Designing a nanobody against a Paenibacillus DUF3310 protein

The target is a DUF3310 domain-containing protein from Paenibacillus paeoniae, and the sequence used here may be just one domain of it. The site is a mostly helical surface, bordered by loops, that mixes hydrophobic and charged side chains.

Target sequence: MVNSPSHYTQGGIETIEFIRAKLTPEEFAGYCKGNVLKYVARATHKGGIEDLRKAGKYIEFATGGER

Starting nanobody: QVQLVESGGGLVQPGGSLRLSCAASGFSISKYLVGWFRQDPGKEREFVAALIIIFGITAYADSVKGRFTISRDNAKNTLYLQMNNPKPEDTAVYYCARFSLRRSGDGLEGYFYWGQGTQVTVSS

This is the structural model for those sequences.
């Protein structure tokens, strides 16, 4: 869950909160999964740790950073 | 406290097999991106395999696809890498890792928690 955004800038929190507000929970989970698939597919070709970082962000968005 | 402890490394001959284990504590592997990476001295760590349980995704670097298999035992909170038909170029320190987001200045920044690594040496 995204908290009040005064510290969160174009690094993704305010943008993802805007997107979440426009989608159903199922649509949002699908959006996140799609991005995970995109970045994982890119990572397989280069051993690409940076693409896995991007995939990881969408996993955390989908789970709300659950522990 | 998040911990990742790799084991099972050693010397293996080409065409043989070896199974690496990563015992995780302080978090559930079912909730995070987890995976295996490897590194030669003086080079950057490279991706080997990843597992994303919440989406049912398993992924492999092209260089190991068809030879290595990532798996897990959720009851033991343990990640595995089965290395079949290893080649001399697979020689490296293998690391288990978990992704996390953390606050950094005015945004979010991703980073990995790393284990201490386990050496795999494939003799020629």
């Amino acid at each position: 869950m995204v908290n009040s955004p005064s510290h969160y800038t174009q690094g993704g929190i305010e943008t993802i909160e805007f997107i979440r507000a426009k989608l159903t929970p199922e649509e949002f989970a699908g959006y996140c999964k799609g991005n995970v698939l995109k970045y994982v597919a890119r990572a397989t070709h280069k051993g690409g740790i940076e693409d896995l970082r991007k995939a990881g962000k969408y996993i955390e968005f989908a789970t709300g950073g659950e522990r | 406290q998040v911990q990742l402890v790799e084991s099972g490394g050693g010397l293996v001959q080409p065409g043989g097999s070896l199974r690496l284990s990563c015992a995780a504590s302080g978090f559930s592997i079912s909730k995070y991106l987890v995976g295996w990476f490897r590194q030669d001295p003086g080079k950057e760590r490279e991706f080997v395999a990843a597992l994303i349980i919440i989406f049912g995704i398993t992924a492999y670097a092209d260089s190991v696809k068809g030879r290595f298999t990532i798996s897990r035992d959720n009851a033991k909170n343990t990640l595995y890498l089965q290395m079949n038909n290893p080649k001399p170029e697979d020689t490296a320190v293998y690391y288990c890792a978990r992704f996390s987001l953390r606050r950094s200045g005015d945004g979010l920044e991703g980073y990995f928690y790393w284990g201490q690594g386990t050496q795999v040496t494939v003799s020629s």

Every structure and outcome here is computed, and none is measured. Residues are numbered sequentially along each chain, without an antibody numbering scheme. Substitutions are always in the nanobody, and each trial is compared with the template, the best design so far.

What happens with Ile52 to Val, Arg98 to Trp and Leu101 to Gln? In CDR2, Ile52 rests on the target's Ile59. In CDR3, Arg98 has no steady contact, and Leu101 lies against the target's Lys57 and Glu60. The calculation sees little difference, so the template stays. Val52 and Gln101 keep the old partners and add the target's Val36 and Gly56 respectively, while Trp98 grazes its Arg67. Losses elsewhere may offset these gains.

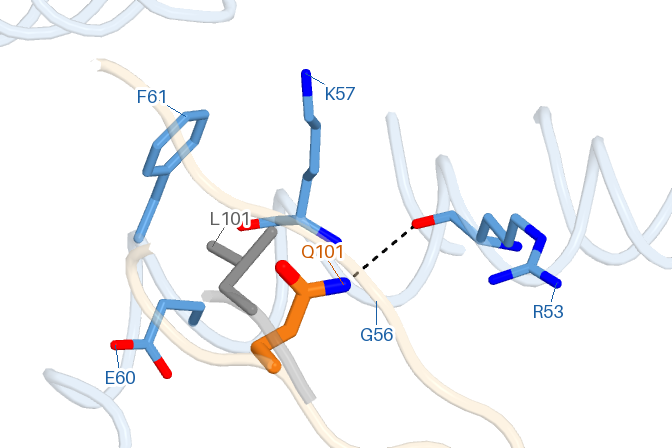
Leu101 to Gln near the target's Gly56, Lys57 and Glu60, with the old side chain gray, the new one orange and target residues blue. In every panel, a dashed line is a polar contact in that particular model; the text follows the consensus of the predictions, so the two can differ.

How do Lys31 to Glu, Ala59 to Leu and Phe99 to Tyr fare? Lys31 in CDR1 brushes the target's Thr63 and Arg67, and Ala59 in CDR2 its Val40 and Thr44. Phe99 in CDR3 covers the target's Arg53, Gly56, Lys57 and Glu60. This design underperforms in silico and is dropped. No reliable pose emerges, leaving it unclear whether reversed charge, added bulk or the hydroxyl is responsible.

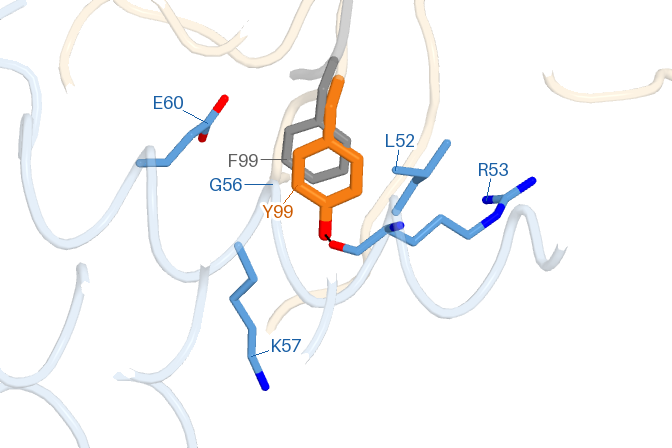
Phe99 to Tyr beside the target's Arg53, Gly56, Lys57 and Glu60.

What about Ile54 to Ala in CDR2, with Ser100 to Gly and Asp106 to Gly in CDR3? Ile54 skims the target's Ile59 and Thr63, Ser100 skims its Glu60, and Asp106 makes a backbone hydrogen bond to its Thr9. The result is a tie, and the template is unchanged. Ala54 and Gly106 make only glancing contacts and Gly100 no steady one, suggesting that the old side chains contribute little.

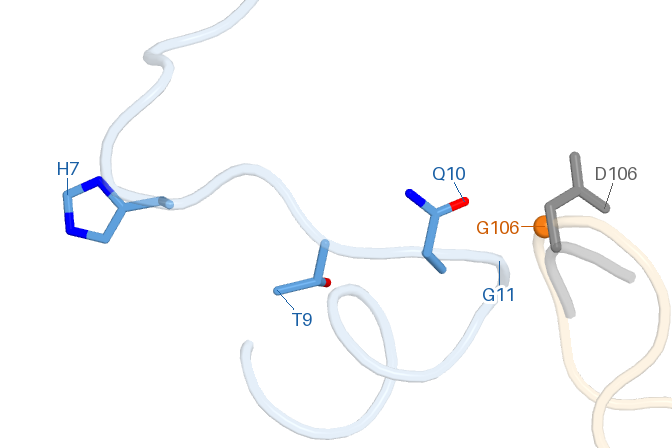
Asp106 to Gly near the target's Thr9, Gln10 and Gly11.

And Ile54 to Ala alone, given that light contact with the target's Ile59 and Thr63? It is neither favored nor disfavored by the calculation, and is not kept. Ala54 has no lasting contact, so this position appears peripheral.

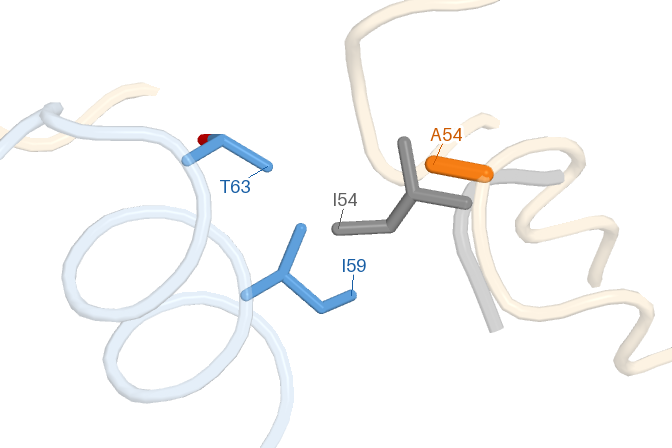
Ile54 to Ala with the target's Ile59 and Thr63.

What does Phe99 to Tyr do by itself, where the ring lies across the target's Arg53, Gly56, Lys57 and Glu60? It performs about the same in silico, and the template stands. Tyrosine preserves the packing and adds hydrogen bonds to the backbone of the target's Arg53 and Lys57, perhaps only repaying the cost of taking its hydroxyl out of water. The earlier setback therefore probably involves Glu31 or Leu59 in the nanobody.

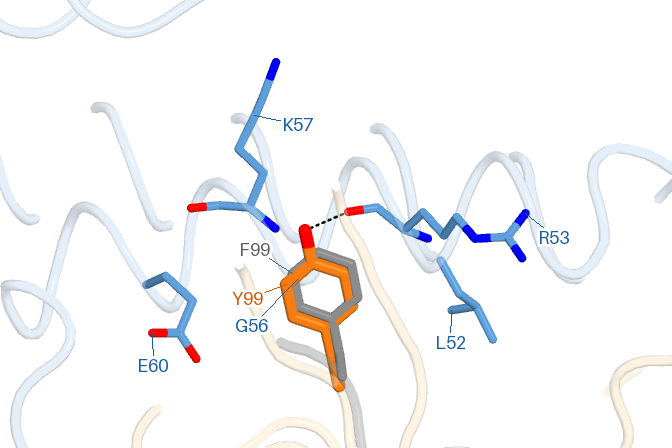
Phe99 to Tyr alongside the target's Arg53, Gly56, Lys57 and Glu60.

What follows from Gly107 to Pro, at a CDR3 position with no steady target contact? The substitution is favored by the calculation and enters the template. Pro107 makes no steady contact either, but the nanobody's Tyr32 now meets the target's Glu66, and Leu101 gains a backbone hydrogen bond to the target's Glu60. Proline restricts the backbone, so it may hold the loop in a useful shape.

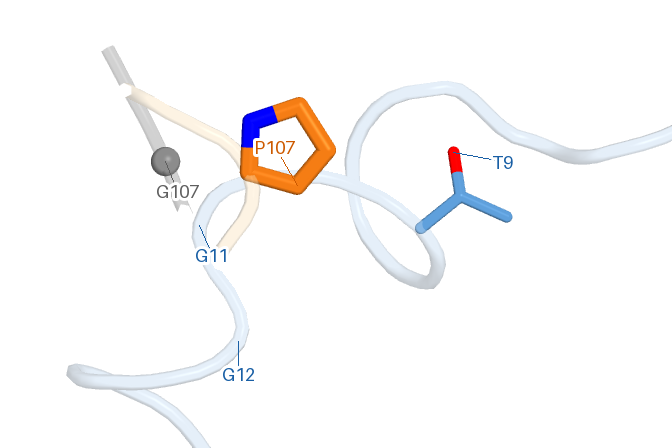
Gly107 to Pro near the target's Thr9, Gly11 and Gly12.

How does Leu33 to Ile fare in CDR1, where leucine sits against the target's Ala55 and Ile59? The calculation disfavors it, and Leu33 stays. The complex cannot be modelled with confidence. Isoleucine is just as hydrophobic but branches closer to the backbone, so shape probably matters here.

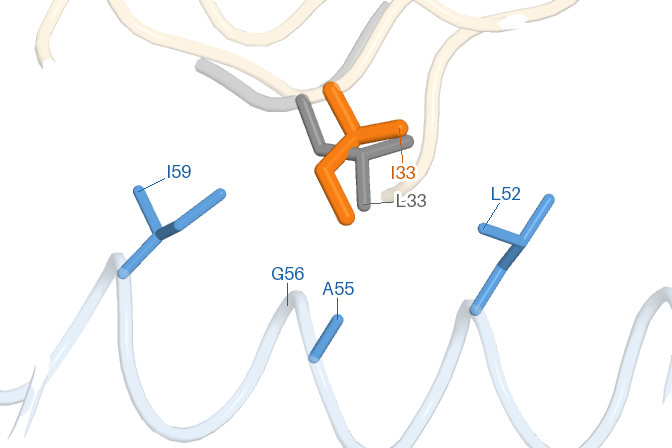
Leu33 to Ile beside the target's Ala55, Gly56 and Ile59.

What comes of Leu101 to Ser, Arg103 to Lys and Leu108 to Ser, all in CDR3? Leu101 touches the target's Lys57, Glu60 and Phe61, Arg103 sits by its like-charged Arg67, and Leu108 leans on its Ile13. The design comes out level with the template, which is retained. Ser101 hydrogen bonds to the target's Glu60 through both backbone and side chain, while Lys103 and Ser108 lose contact. The added bond and relief from repulsion may balance the lost packing.

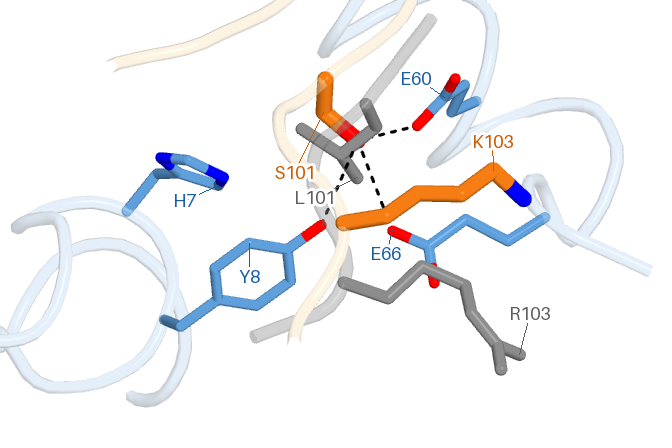
Leu101 to Ser and Arg103 to Lys, with the old binder overlaid on the new pose, near the target's Glu60 and Glu66.

Does Leu108 to Ile matter, at that contact with the target's Ile13? The calculation is essentially indifferent, so leucine remains. Isoleucine reaches the same partner, and the nanobody's Gly110 gains a backbone hydrogen bond to the target's Arg53. This spot seems tolerant of side-chain shape.

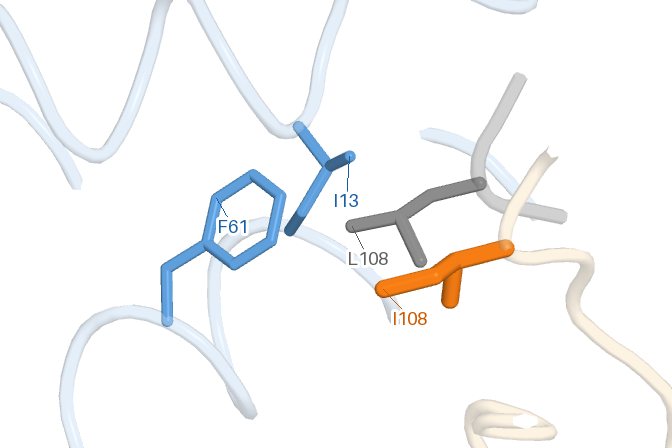
Leu108 to Ile with the target's Ile13 and Phe61.

How about Ile52 to Leu, Ser100 to Gly and Leu108 to Phe? The old residues touch the target's Ile59, Glu60 (faintly) and Ile13 respectively. The combination underperforms in silico and is set aside. The first two contacts persist, but Phe108 finds no steady partner, and the nanobody's Tyr32, Leu33 and Phe55 lose their contacts with the target's Glu66, Ala55 and Ile59 respectively. The fit seems to loosen, though no one substitution can be blamed.

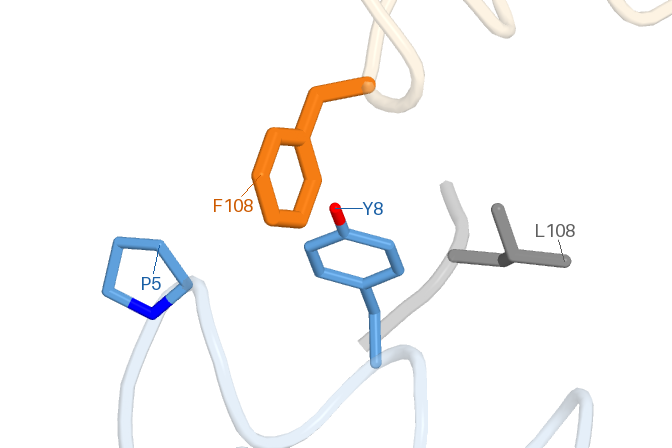
Leu108 to Phe, with the old binder overlaid on the new pose, near the target's Pro5 and Tyr8.

What is the effect of Ile57 to Val, Arg103 to Tyr and Phe112 to Gln? Ile57 in CDR2 meets the target's Val36 and Leu37, and Arg103 its Arg67. Phe112 in CDR3 nestles against the target's Ile49, Leu52 and Arg53. The set is disfavored by the calculation and discarded. Tyr103 finds the target's Phe61, but Val57 keeps only its Leu37, and Gln112 just grazes its Ile49 and Arg53. Replacing an aromatic ring with a polar amide on a hydrophobic patch is a likely cost.

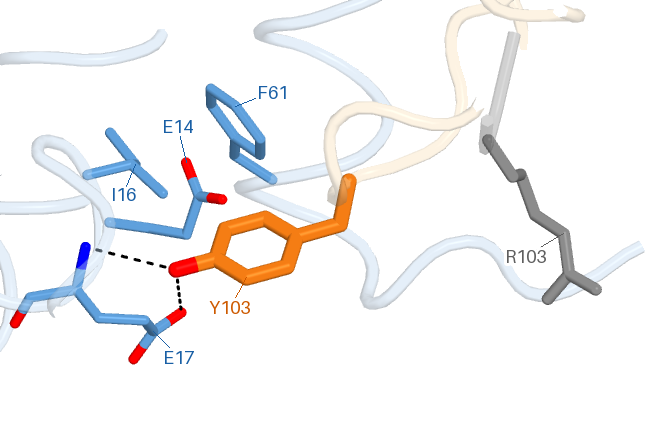
Arg103 to Tyr, with the old binder overlaid on the new pose, near the target's Glu14, Ile16, Glu17 and Phe61.

What happens when CDR3 takes Leu108 to Gly, Glu109 to Arg and Tyr111 to Asp? Leu108 contacts the target's Ile13, and the other two have no steady partner. This design outperforms in silico and becomes the template. Gly108 only brushes the target's Lys57, but Arg109 forms a salt bridge with the target's Glu50, and Asp111 with its Arg53. Matching charges plausibly explain the gain, even though Arg109 also nears that arginine, but the trial cannot divide the credit.

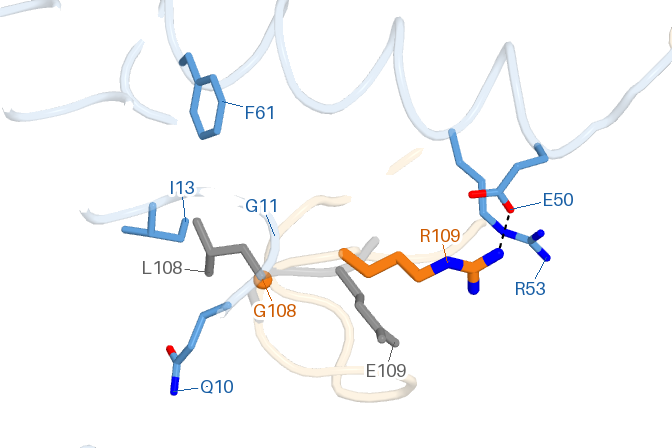
Leu108 to Gly and Glu109 to Arg with the target's Ile13, Glu50 and Arg53.

How do Ile52 to Pro, Arg102 to Asp and Asp111 to Lys turn out? Ile52 rests on the target's Ile59, Arg102 in CDR3 lies near its Arg67, and Asp111 pairs with its Arg53. The calculation strongly disfavors them, and the template holds. There is no trustworthy pose to inspect. Proline may distort CDR2, and Lys111 would swap attraction to the target's Arg53 for repulsion.

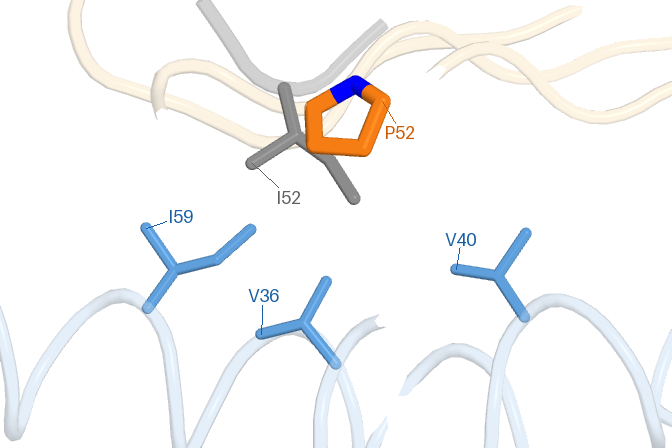
Ile52 to Pro near the target's Val36, Val40 and Ile59.

What about Leu33 to Val, Phe99 to Ile and Gly108 to His? Leu33 contacts the target's Ala55, Gly56 and Ile59, Phe99 spans its Arg53, Gly56, Lys57 and Glu60, and Gly108 skims its Lys57. The design underperforms by a wide margin in silico and is not kept. Val33 loses the target's Gly56, Ile99 touches only its Leu52 and Arg53, and His108 has no steady partner. Smaller, branched side chains at 33 and 99 probably cover this helix poorly.

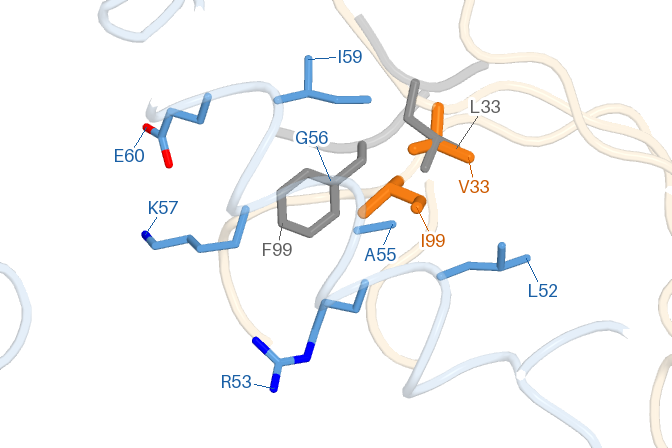
Leu33 to Val and Phe99 to Ile along the target's helix from Leu52 to Glu60.

What do Phe55 to Ile, Ile57 to Gly and Gly110 to His bring? Phe55 in CDR2 lies among the target's Cys32, Lys33, Val36 and Ile59, Ile57 meets its Leu37, and Gly110 in CDR3 grazes its Arg53. The calculation disfavors this set, leaving the template in place. The pose shifts, with Ile55 on the target's Val36 and Leu37, and neither Gly57 nor His110 in steady contact. Reduced hydrophobic bulk in CDR2 may let the nanobody slide.

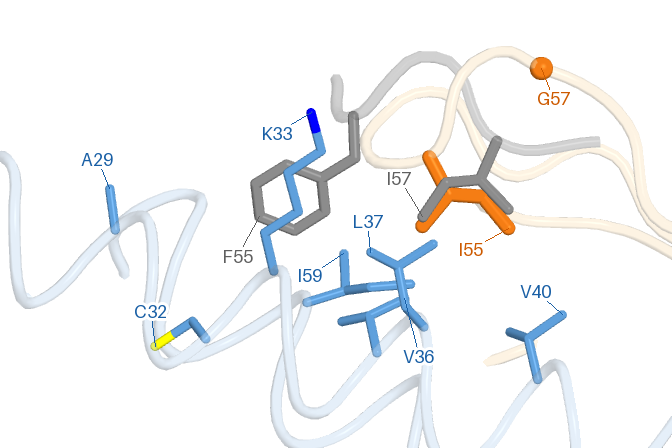
Phe55 to Ile and Ile57 to Gly near the target's Cys32, Lys33, Val36, Leu37 and Ile59.

Where do Lys31 to Asn, Pro107 to Ile and Gly108 to Leu lead? Lys31 now hydrogen bonds to the backbone of the target's Arg67, Pro107 has no steady contact, and Gly108 skims the target's Lys57. The design underperforms in silico and is passed over. Leu108 regains the target's Ile13, but Asn31 loses the hydrogen bond and Ile107 finds no partner. Losing that bond or proline's rigidity could account for the result.

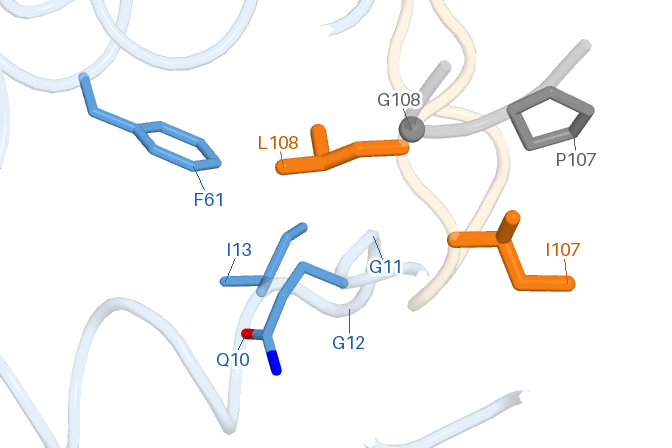
Gly108 to Leu and Pro107 to Ile near the target's Gly11, Gly12, Ile13 and Phe61.

What results from Ile53 to Leu, Phe99 to Trp and Leu101 to Pro? Ile53 in CDR2 has no steady contact, and Phe99 covers the target's Arg53, Gly56, Lys57 and Glu60. Leu101 touches the target's Lys57, Glu60 and Phe61, with a backbone hydrogen bond to that glutamate. The combination is favored by the calculation and becomes the template. In a shifted pose, Trp99 keeps the ring's partners and hydrogen bonds to the target's Glu60 and Gly56 backbone. Pro101 meets the target's Glu60, Gly65 and Arg67, while Leu53 still has no partner. A larger ring and a stiffer loop may both help, though neither is tested alone.

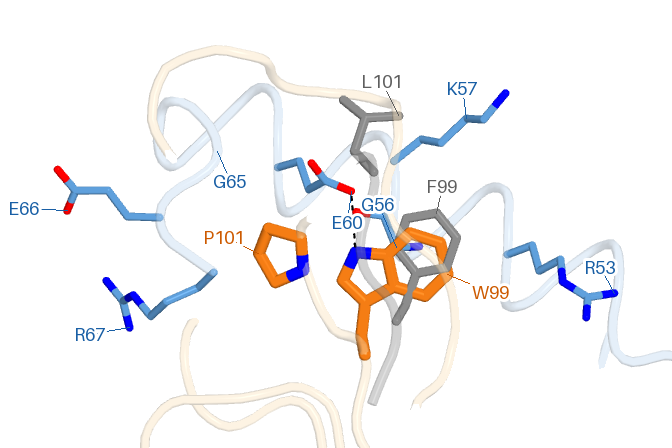
Phe99 to Trp and Leu101 to Pro with the target's Arg53, Gly56, Lys57, Glu60, Gly65 and Arg67.

That design is the overall best, carrying Leu53, Trp99, Pro101, Pro107, Gly108, Arg109 and Asp111. It far outperforms the start in silico, although its predicted interface is only moderately confident.

Final nanobody: QVQLVESGGGLVQPGGSLRLSCAASGFSISKYLVGWFRQDPGKEREFVAALILIFGITAYADSVKGRFTISRDNAKNTLYLQMNNPKPEDTAVYYCARWSPRRSGDPGRGDFYWGQGTQVTVSS

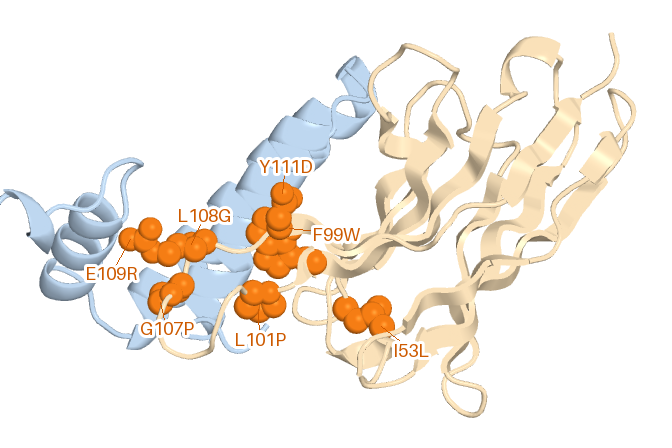
The final complex, with the target pale blue, the nanobody pale orange and side chains that differ from the start as orange spheres.

The predictions favor a binder that covers this target's hydrophobic patches. Leu33, Ile52, Phe55 and Ile57 together cover the target's Val36, Leu37 and Ile59, while Phe112 and the framework's Phe37, Phe47 and Trp114 cover its Ile49 and Leu52. The framework's Asp62 hydrogen bonds to the target's Thr44 and His45. These framework residues are never varied, so their role rests on contacts alone.

In CDR3, the predictions favor an aromatic ring at 99, proline at 107 and, as parts of combinations, proline at 101 and an acid at 111 facing the target's Arg53. Arg109's salt bridge is absent from the final pose, where Gly108 and Gly110 offer backbone hydrogen bonds to the target's Glu60. The clearest thing to avoid is isoleucine at 33. Designs that shrink the aromatics at 55, 99 or 112, or put proline at 52 and lysine at 111, are also disfavored, though always with other substitutions present.